Student: What does the starting design look like, and how does it sit?

Tutor: It is a nanobody against a homolog of the guanine nucleotide exchange factor MSS4, from Syrphini hoverflies. Every structure and binding change here comes from a prediction, not a measurement.

Student: Here are the sequences, each numbered sequentially rather than by an antibody scheme.

Target: MTESNVETEIAEINFENEISDGKNKNCVRCQFCNSLILSKKQGTYLQPNEVFNLPLIHAKNTVDPSEVETEPIKDFWTVGDVFQFENISVSKPVNNLKYLTCADCEKGPVGYQDLGTHKMCYVALSRVKYDK

Starting nanobody: EVQLVESGGGLVQPGGSLRLSCAASGFKVRSSLMSWVRQAPGKGLEWVSYIFGDDGEINYADSVKGRFTISRDNSKNTLYLQMNSLRAEDTASYYCARLGGNYRRIRVWGQGTLVTVSS

Tutor: The nanobody's Leu33, Tyr50, Phe52 and Tyr103 gather around target Phe83. In CDR1, Ser31 hydrogen-bonds to target Lys60 and Glu106. CDR2 aspartates pair with target Lys60 and Lys98, and CDR3 arginines with target Glu86 and Asp104. Each candidate is compared with its parent, the best design so far.

Student: Take Gly100Pro with Tyr103Glu, in CDR3. The glycine grazes target Glu86, and the tyrosine rests on target Phe83. Is predicted binding stronger or weaker?

Tutor: Weaker. Pro100 only brushes Phe83, Glu103 finds no steady partner, and the nanobody's Asn102 loses its backbone hydrogen bond to Phe83. Stiffening the loop or putting charge near that ring could be responsible.

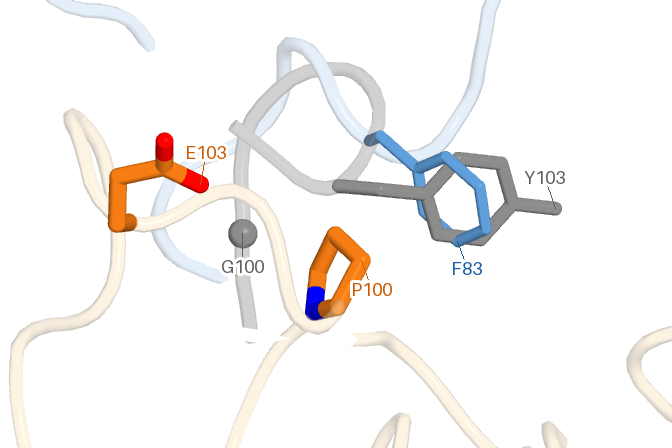
Gly100Pro and Tyr103Glu near target Phe83, with the old binder laid onto the new pose, old side chains gray, new ones orange and target residues blue. These views use one predicted model apiece and draw its polar contacts as dashes; the text goes by what most predictions agree on, which may be fewer bonds.

Student: Next come Arg30Ile and Asp54Ile. Arg30 skims target Asn61. Asp54 forms a salt bridge with target Lys60, bonds backbone to backbone with Val90 and touches Ser91. Beneficial, detrimental or neutral?

Tutor: Severely detrimental in the prediction, with no reliable pose. Isoleucine cannot pair with lysine, so the missing aspartate is a plausible cause, though both positions change.

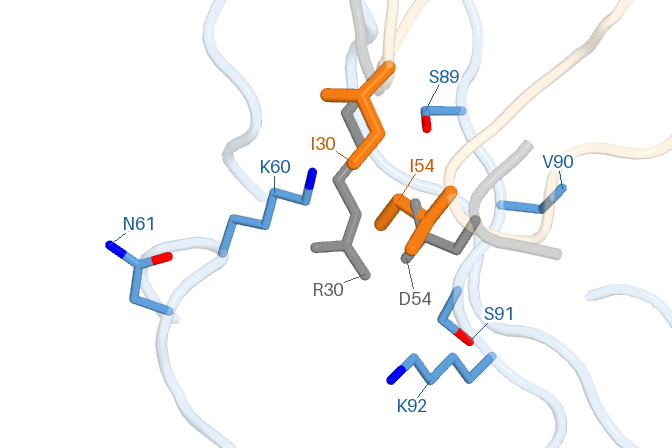
Arg30Ile and Asp54Ile with target Lys60, Asn61 and Val90.

Student: Phe52 lies against target Val82, Phe83 and Val90, while Gly100 hardly reaches Glu86. Is binding preserved with Phe52Ile and Gly100Asn?

Tutor: No, it is predicted to fall sharply, and the nanobody cannot be placed with confidence. Isoleucine may be too small to span that hydrophobic patch, but Asn100 could share the blame.

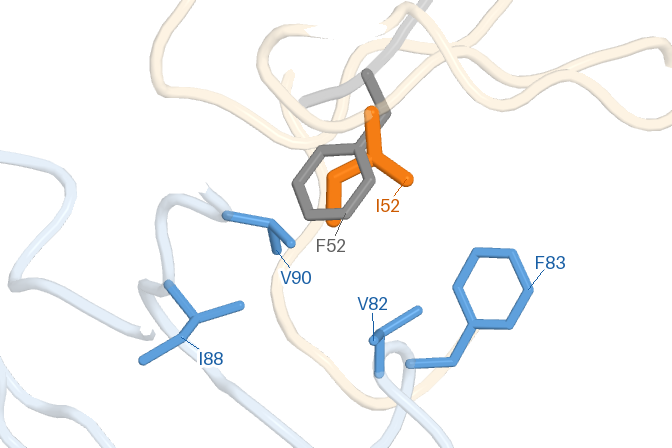
Phe52Ile with target Val82, Phe83 and Val90.

Student: Tyr50 also leans on target Phe83. Should I worry about Tyr50Ser?

Tutor: Yes, binding is predicted to worsen. Ser50 makes no lasting contact. As this substitution comes alone, it suggests that the tyrosine's bulk helps enclose Phe83.

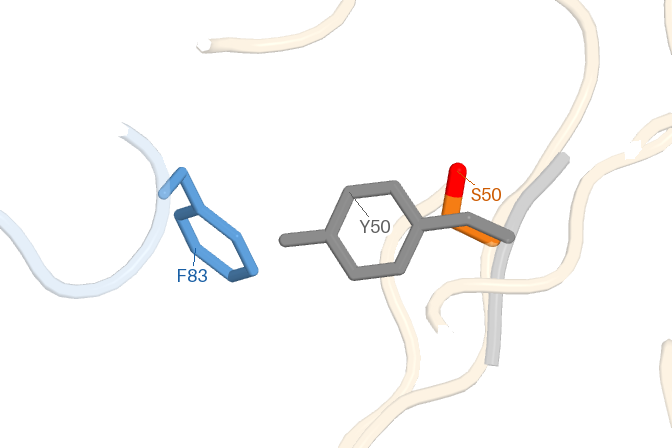
Tyr50Ser beside target Phe83.

Student: Asp55 pairs with target Lys98, and Gly101 lightly touches target Phe83, Phe85 and Glu86. Do Asp55Trp and Gly101Arg make binding stronger or weaker?

Tutor: Much weaker, by prediction, with no dependable pose. Tryptophan gives up a charge pair, and arginine may crowd a place where the backbone runs close to the target. Either could matter.

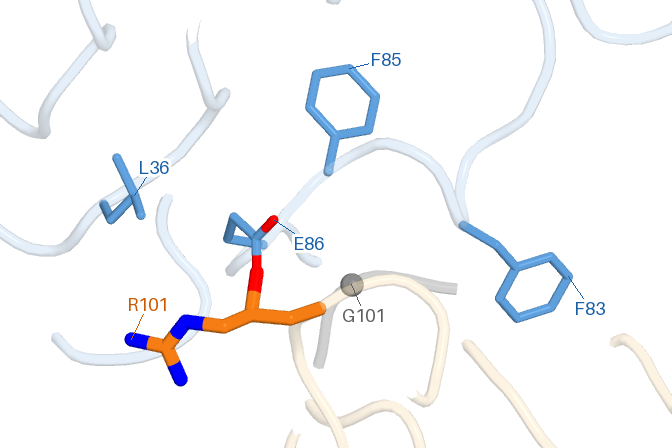
Gly101Arg with target Phe83, Phe85 and Glu86.

Student: The nanobody's Arg104 has no steady contact with the target. How would you label Arg104His?

Tutor: Beneficial for predicted binding, so this candidate becomes the parent. His104 has no steady partner either, and the contacts leave the gain unexplained.

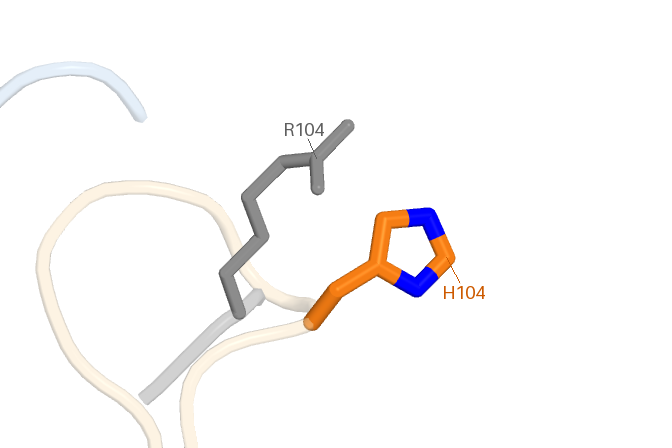
Arg104His, with no target residue near enough to draw.

Student: Lys28 rests on target Glu106, and Gly100 just brushes target Phe85 and Glu86. Does binding survive Lys28Arg with Gly100Tyr?

Tutor: It is predicted to improve, and both carry forward. Arg28 still touches Glu106, while Tyr100 lies against Glu86 and Asn87. The nanobody's Gly101 gains a backbone bond to Glu86, although its Tyr103 leaves Phe83. The ring's added surface probably helps, but its effect is not isolated.

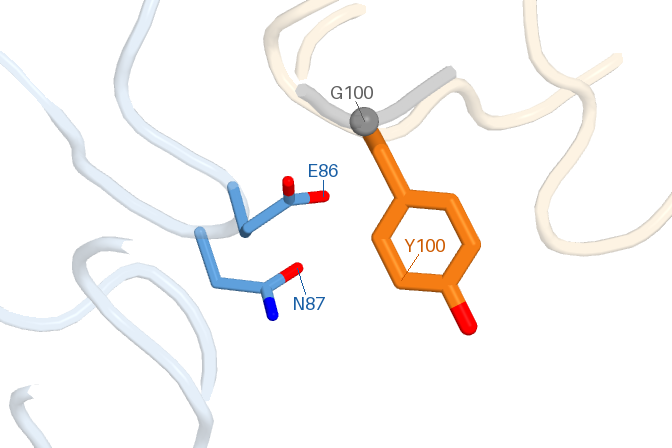
Gly100Tyr with target Glu86 and Asn87.

Student: Phe52 covers target Val82, Phe83 and Val90, and Asp54 holds target Lys60 and the stretch from Val90 to Lys92. Could Phe52Val with Asp54Lys wreck binding?

Tutor: Yes, the predicted loss is large, and no convincing pose emerges. Valine offers less hydrophobic surface, and lysine would bring positive charge toward Lys60 and Lys92. Both look unfavorable.

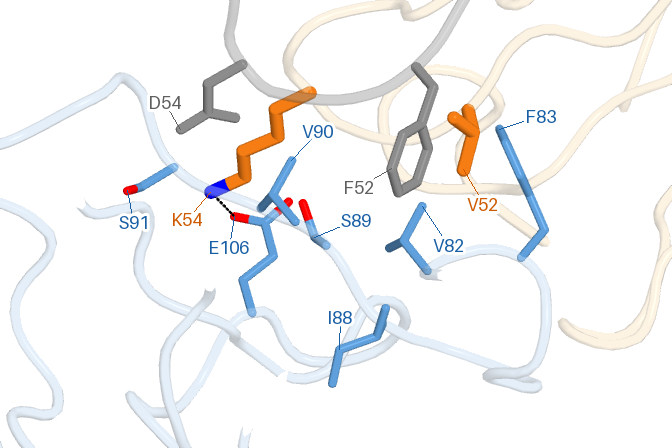
Phe52Val and Asp54Lys with target Val82, Phe83, Val90 and Ser91.

Student: Arg107 hydrogen-bonds to target Asn87 and forms a salt bridge with target Asp104. Is Arg107Thr stronger or weaker?

Tutor: Predicted binding is far weaker. Thr107 holds neither partner, and the nanobody's Arg98 loses its bond to the backbone of target Ala103. This lone substitution suggests that arginine's reach and charge anchor this part of CDR3.

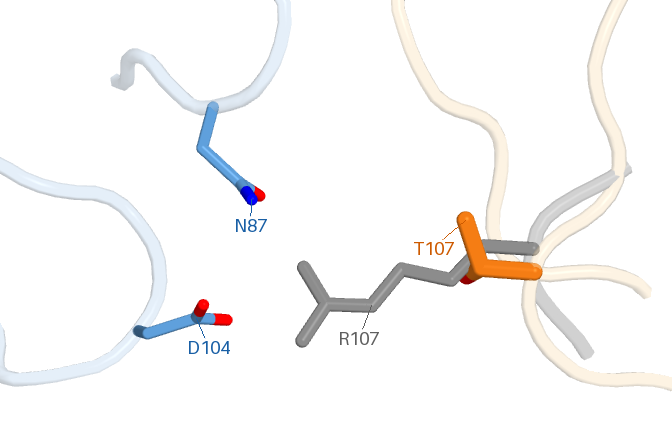
Arg107Thr with target Asn87 and Asp104.

Student: In this parent Arg30 pairs with target Glu106, while Asp54 pairs with target Lys60 and lies along Val90 to Lys92. Are Arg30Tyr and Asp54Glu beneficial, detrimental or neutral?

Tutor: Detrimental, as modelled. Tyr30 merely grazes target Lys92. Glu54 keeps the backbone bond to Val90, but both salt bridges disappear. Glutamate retains the charge, so side-chain length may matter, unless Tyr30 causes the shift.

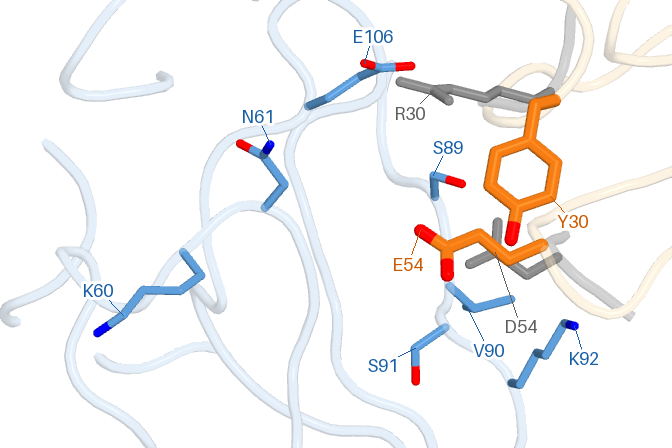
Arg30Tyr and Asp54Glu with target Lys60, Val90, Lys92 and Glu106.

Student: What about Arg30Lys with Gly101Pro? The arginine pairs with target Glu106, and the glycine bonds to the backbone of target Phe85 and Glu86. Is binding preserved?

Tutor: No, it is predicted to drop. Lys30 only skims target Asn61. Pro101 touches Phe83 but loses the backbone bonds, plausibly because proline has no amide hydrogen to donate. The nanobody's Asp54 also lets go of Lys60.

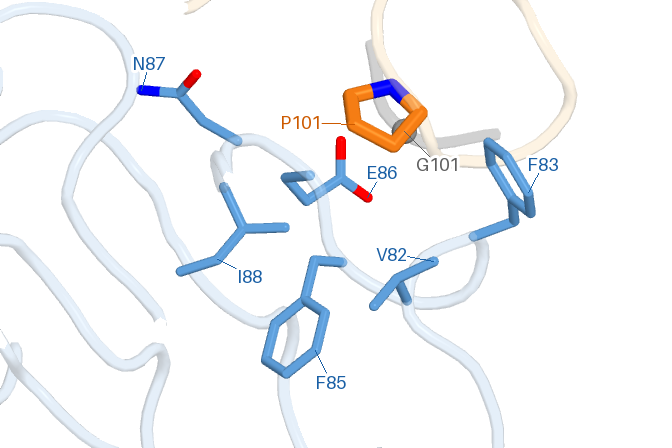
Gly101Pro with target Phe83, Phe85 and Glu86.

Student: Ser31 bonds to target Lys60 and Glu106 and nestles against Ala103. Phe52 sits on the Val82, Phe83 and Val90 patch. Should Ser31Asn with Phe52Met concern me?

Tutor: Yes, predicted binding deteriorates badly, leaving no trustworthy pose. Asparagine may overfill the serine's space, and flexible methionine may replace a flat ring poorly.

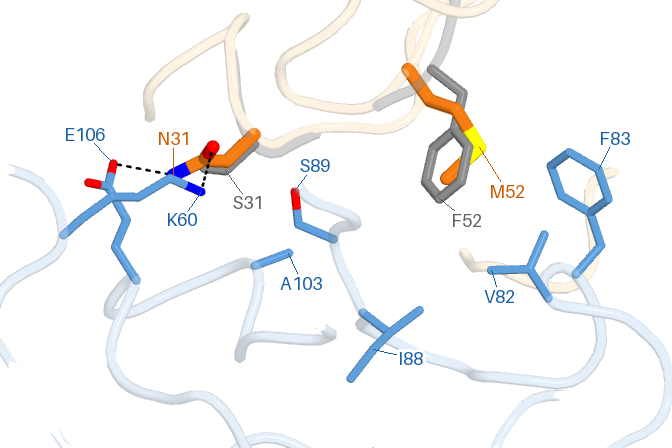
Ser31Asn and Phe52Met with target Lys60, Val82, Phe83 and Glu106.

Student: Arg30 and Ser31 both engage target Glu106, and the serine also holds Lys60. With Arg30Lys and Ser31Asp, stronger or weaker?

Tutor: Far weaker in the prediction, without a reliable pose. Lys30 appeared earlier with a milder loss, which casts suspicion on Asp31. Its negative charge would sit beside Glu106.

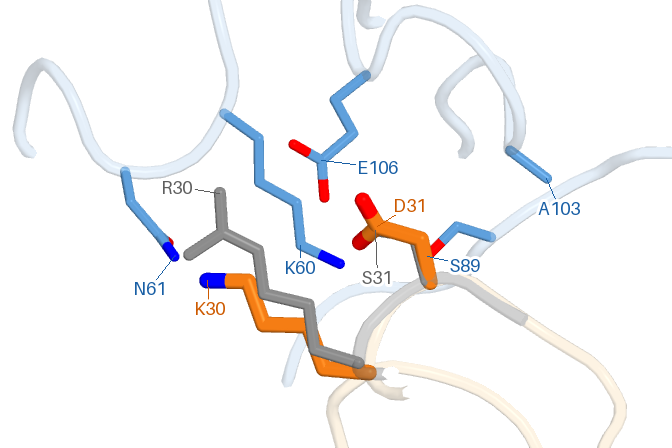
Arg30Lys and Ser31Asp, laid onto the parent's pose, near target Lys60 and Glu106.

Student: Arg28 touches target Glu106, and Tyr100 covers target Glu86 and Asn87. Which label fits Arg28Asn with Tyr100Ser?

Tutor: Detrimental to predicted binding, even though Asn28 gains a hydrogen bond to Glu106 and Ser100 gains one to Glu86. Position 100 no longer touches Asn87. The new bonds apparently do not repay the lost ring surface or positive charge.

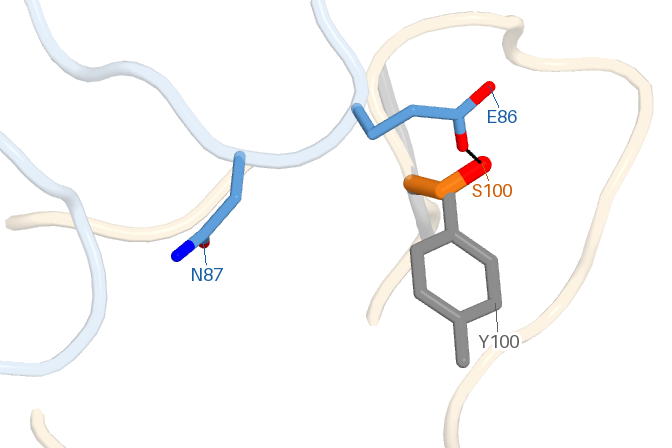
Tyr100Ser with target Glu86 and Asn87.

Student: Ser31 and Asp54 both hold target Lys60, with the serine also bonding to Glu106 and the aspartate to Val90. Do Ser31Thr and Asp54Ser preserve binding?

Tutor: No, it is predicted to weaken greatly. Thr31 touches Glu106 and makes a backbone hydrogen bond to target Ser89, and Ser54 still bonds to Val90. Neither holds Lys60, however, which probably accounts for much of the loss.

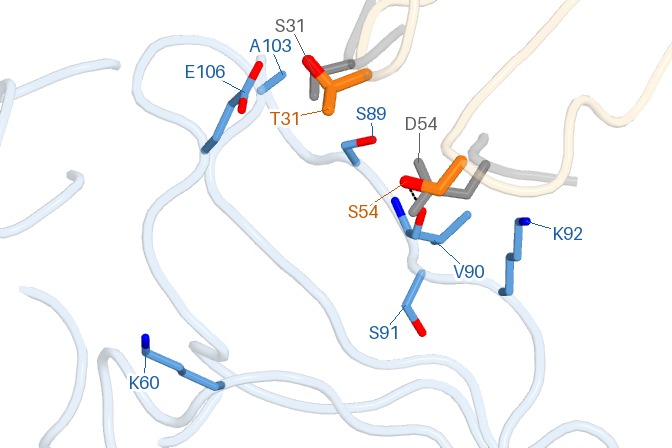
Ser31Thr and Asp54Ser with target Lys60, Ser89, Val90 and Glu106.

Student: Ile58 has no steady target contact, and Asn102 makes a backbone bond to target Phe83. Should I be worried by Ile58Thr with Asn102Arg?

Tutor: No, binding is predicted to strengthen, and this candidate becomes the parent. Arg102 keeps that bond and adds another to the backbone of Phe85. It also pairs with target Glu86, hydrogen-bonds to Ser39 and lies against Gln42. Thr58 stays out of contact, so the long, charged arginine is the likelier contributor, though it is never tried alone.

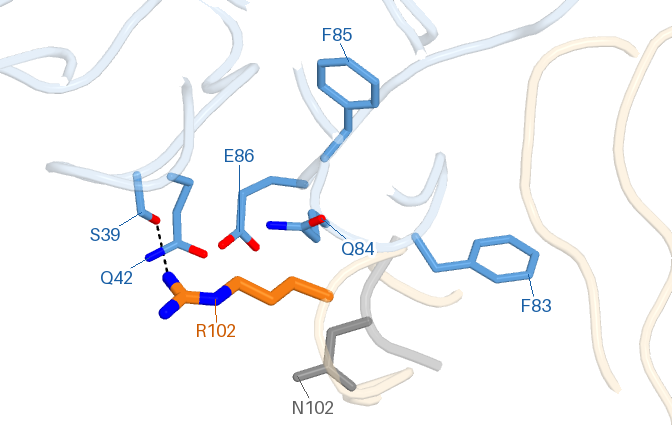
Asn102Arg with target Ser39, Gln42, Phe83, Phe85 and Glu86.

Student: Arg30 now pairs with target Glu106 while lying against the like-charged Lys60, and Ser32 brushes target Ala103. Do Arg30Ser and Ser32Thr make binding stronger or weaker?

Tutor: Much weaker, the prediction says, with no confident placement. Removing the repulsion also removes the salt bridge, and threonine's extra methyl may crowd the loop.

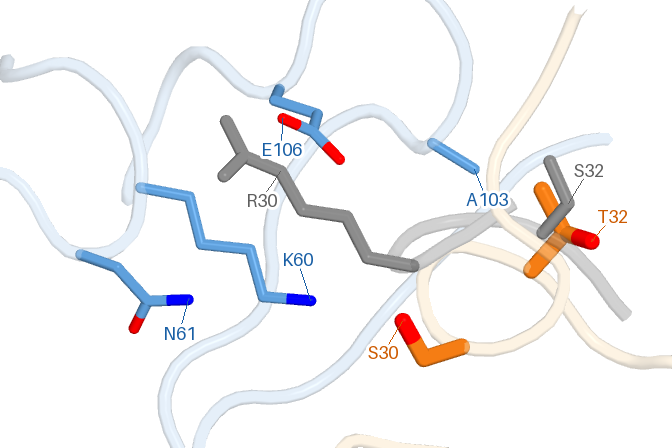
Arg30Ser and Ser32Thr with target Lys60, Ala103 and Glu106.

Student: Which design is best overall?

Tutor: The one carrying Lys28Arg, Ile58Thr, Gly100Tyr, Asn102Arg and Arg104His. Its interface is confidently modelled, and its predicted binding is far better than the starting design's.

Final nanobody: EVQLVESGGGLVQPGGSLRLSCAASGFRVRSSLMSWVRQAPGKGLEWVSYIFGDDGETNYADSVKGRFTISRDNSKNTLYLQMNSLRAEDTASYYCARLYGRYHRIRVWGQGTLVTVSS

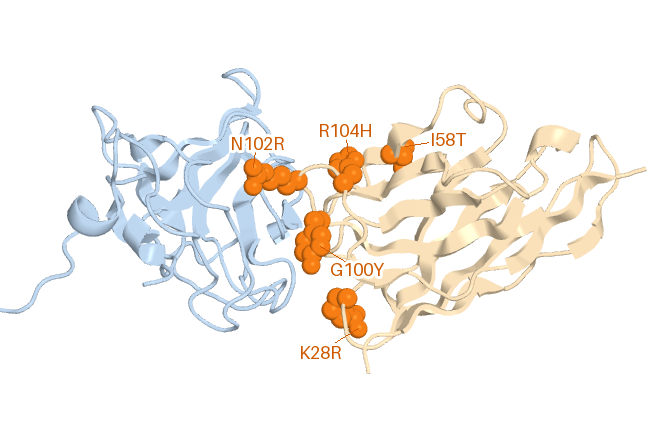
The final complex, with the target pale blue, the nanobody pale orange and side chains that differ from the start as orange spheres.

Student: So what does this target want from a binder?

Tutor: The predictions favor a hydrophobic center ringed by matched charges. Around target Phe83, they favor aromatic Tyr50 and Phe52, accompanied by Leu33 and, in the final design, His104. Target Lys60 suits small, polar Ser31 and short, acidic Asp54, while target Lys98 pairs with the nanobody's Asp55 and Glu57.

The target's acids suit arginines: Arg30 at Glu106, Arg102 and Arg105 at Glu86, and Arg98 and Arg107 at Asp104. In CDR3, the favored design also sets Tyr100's ring against target Asn87 and lets Gly101 bond to the target backbone.

The predictions disfavor shrinking the aromatics, enlarging positions 31 or 101, and breaking those charge pairs, even with a like-charged replacement. The evidence is clearest for Tyr50 and Arg107, whose substitutions come alone; the other preferences are inferred from paired changes or from contacts.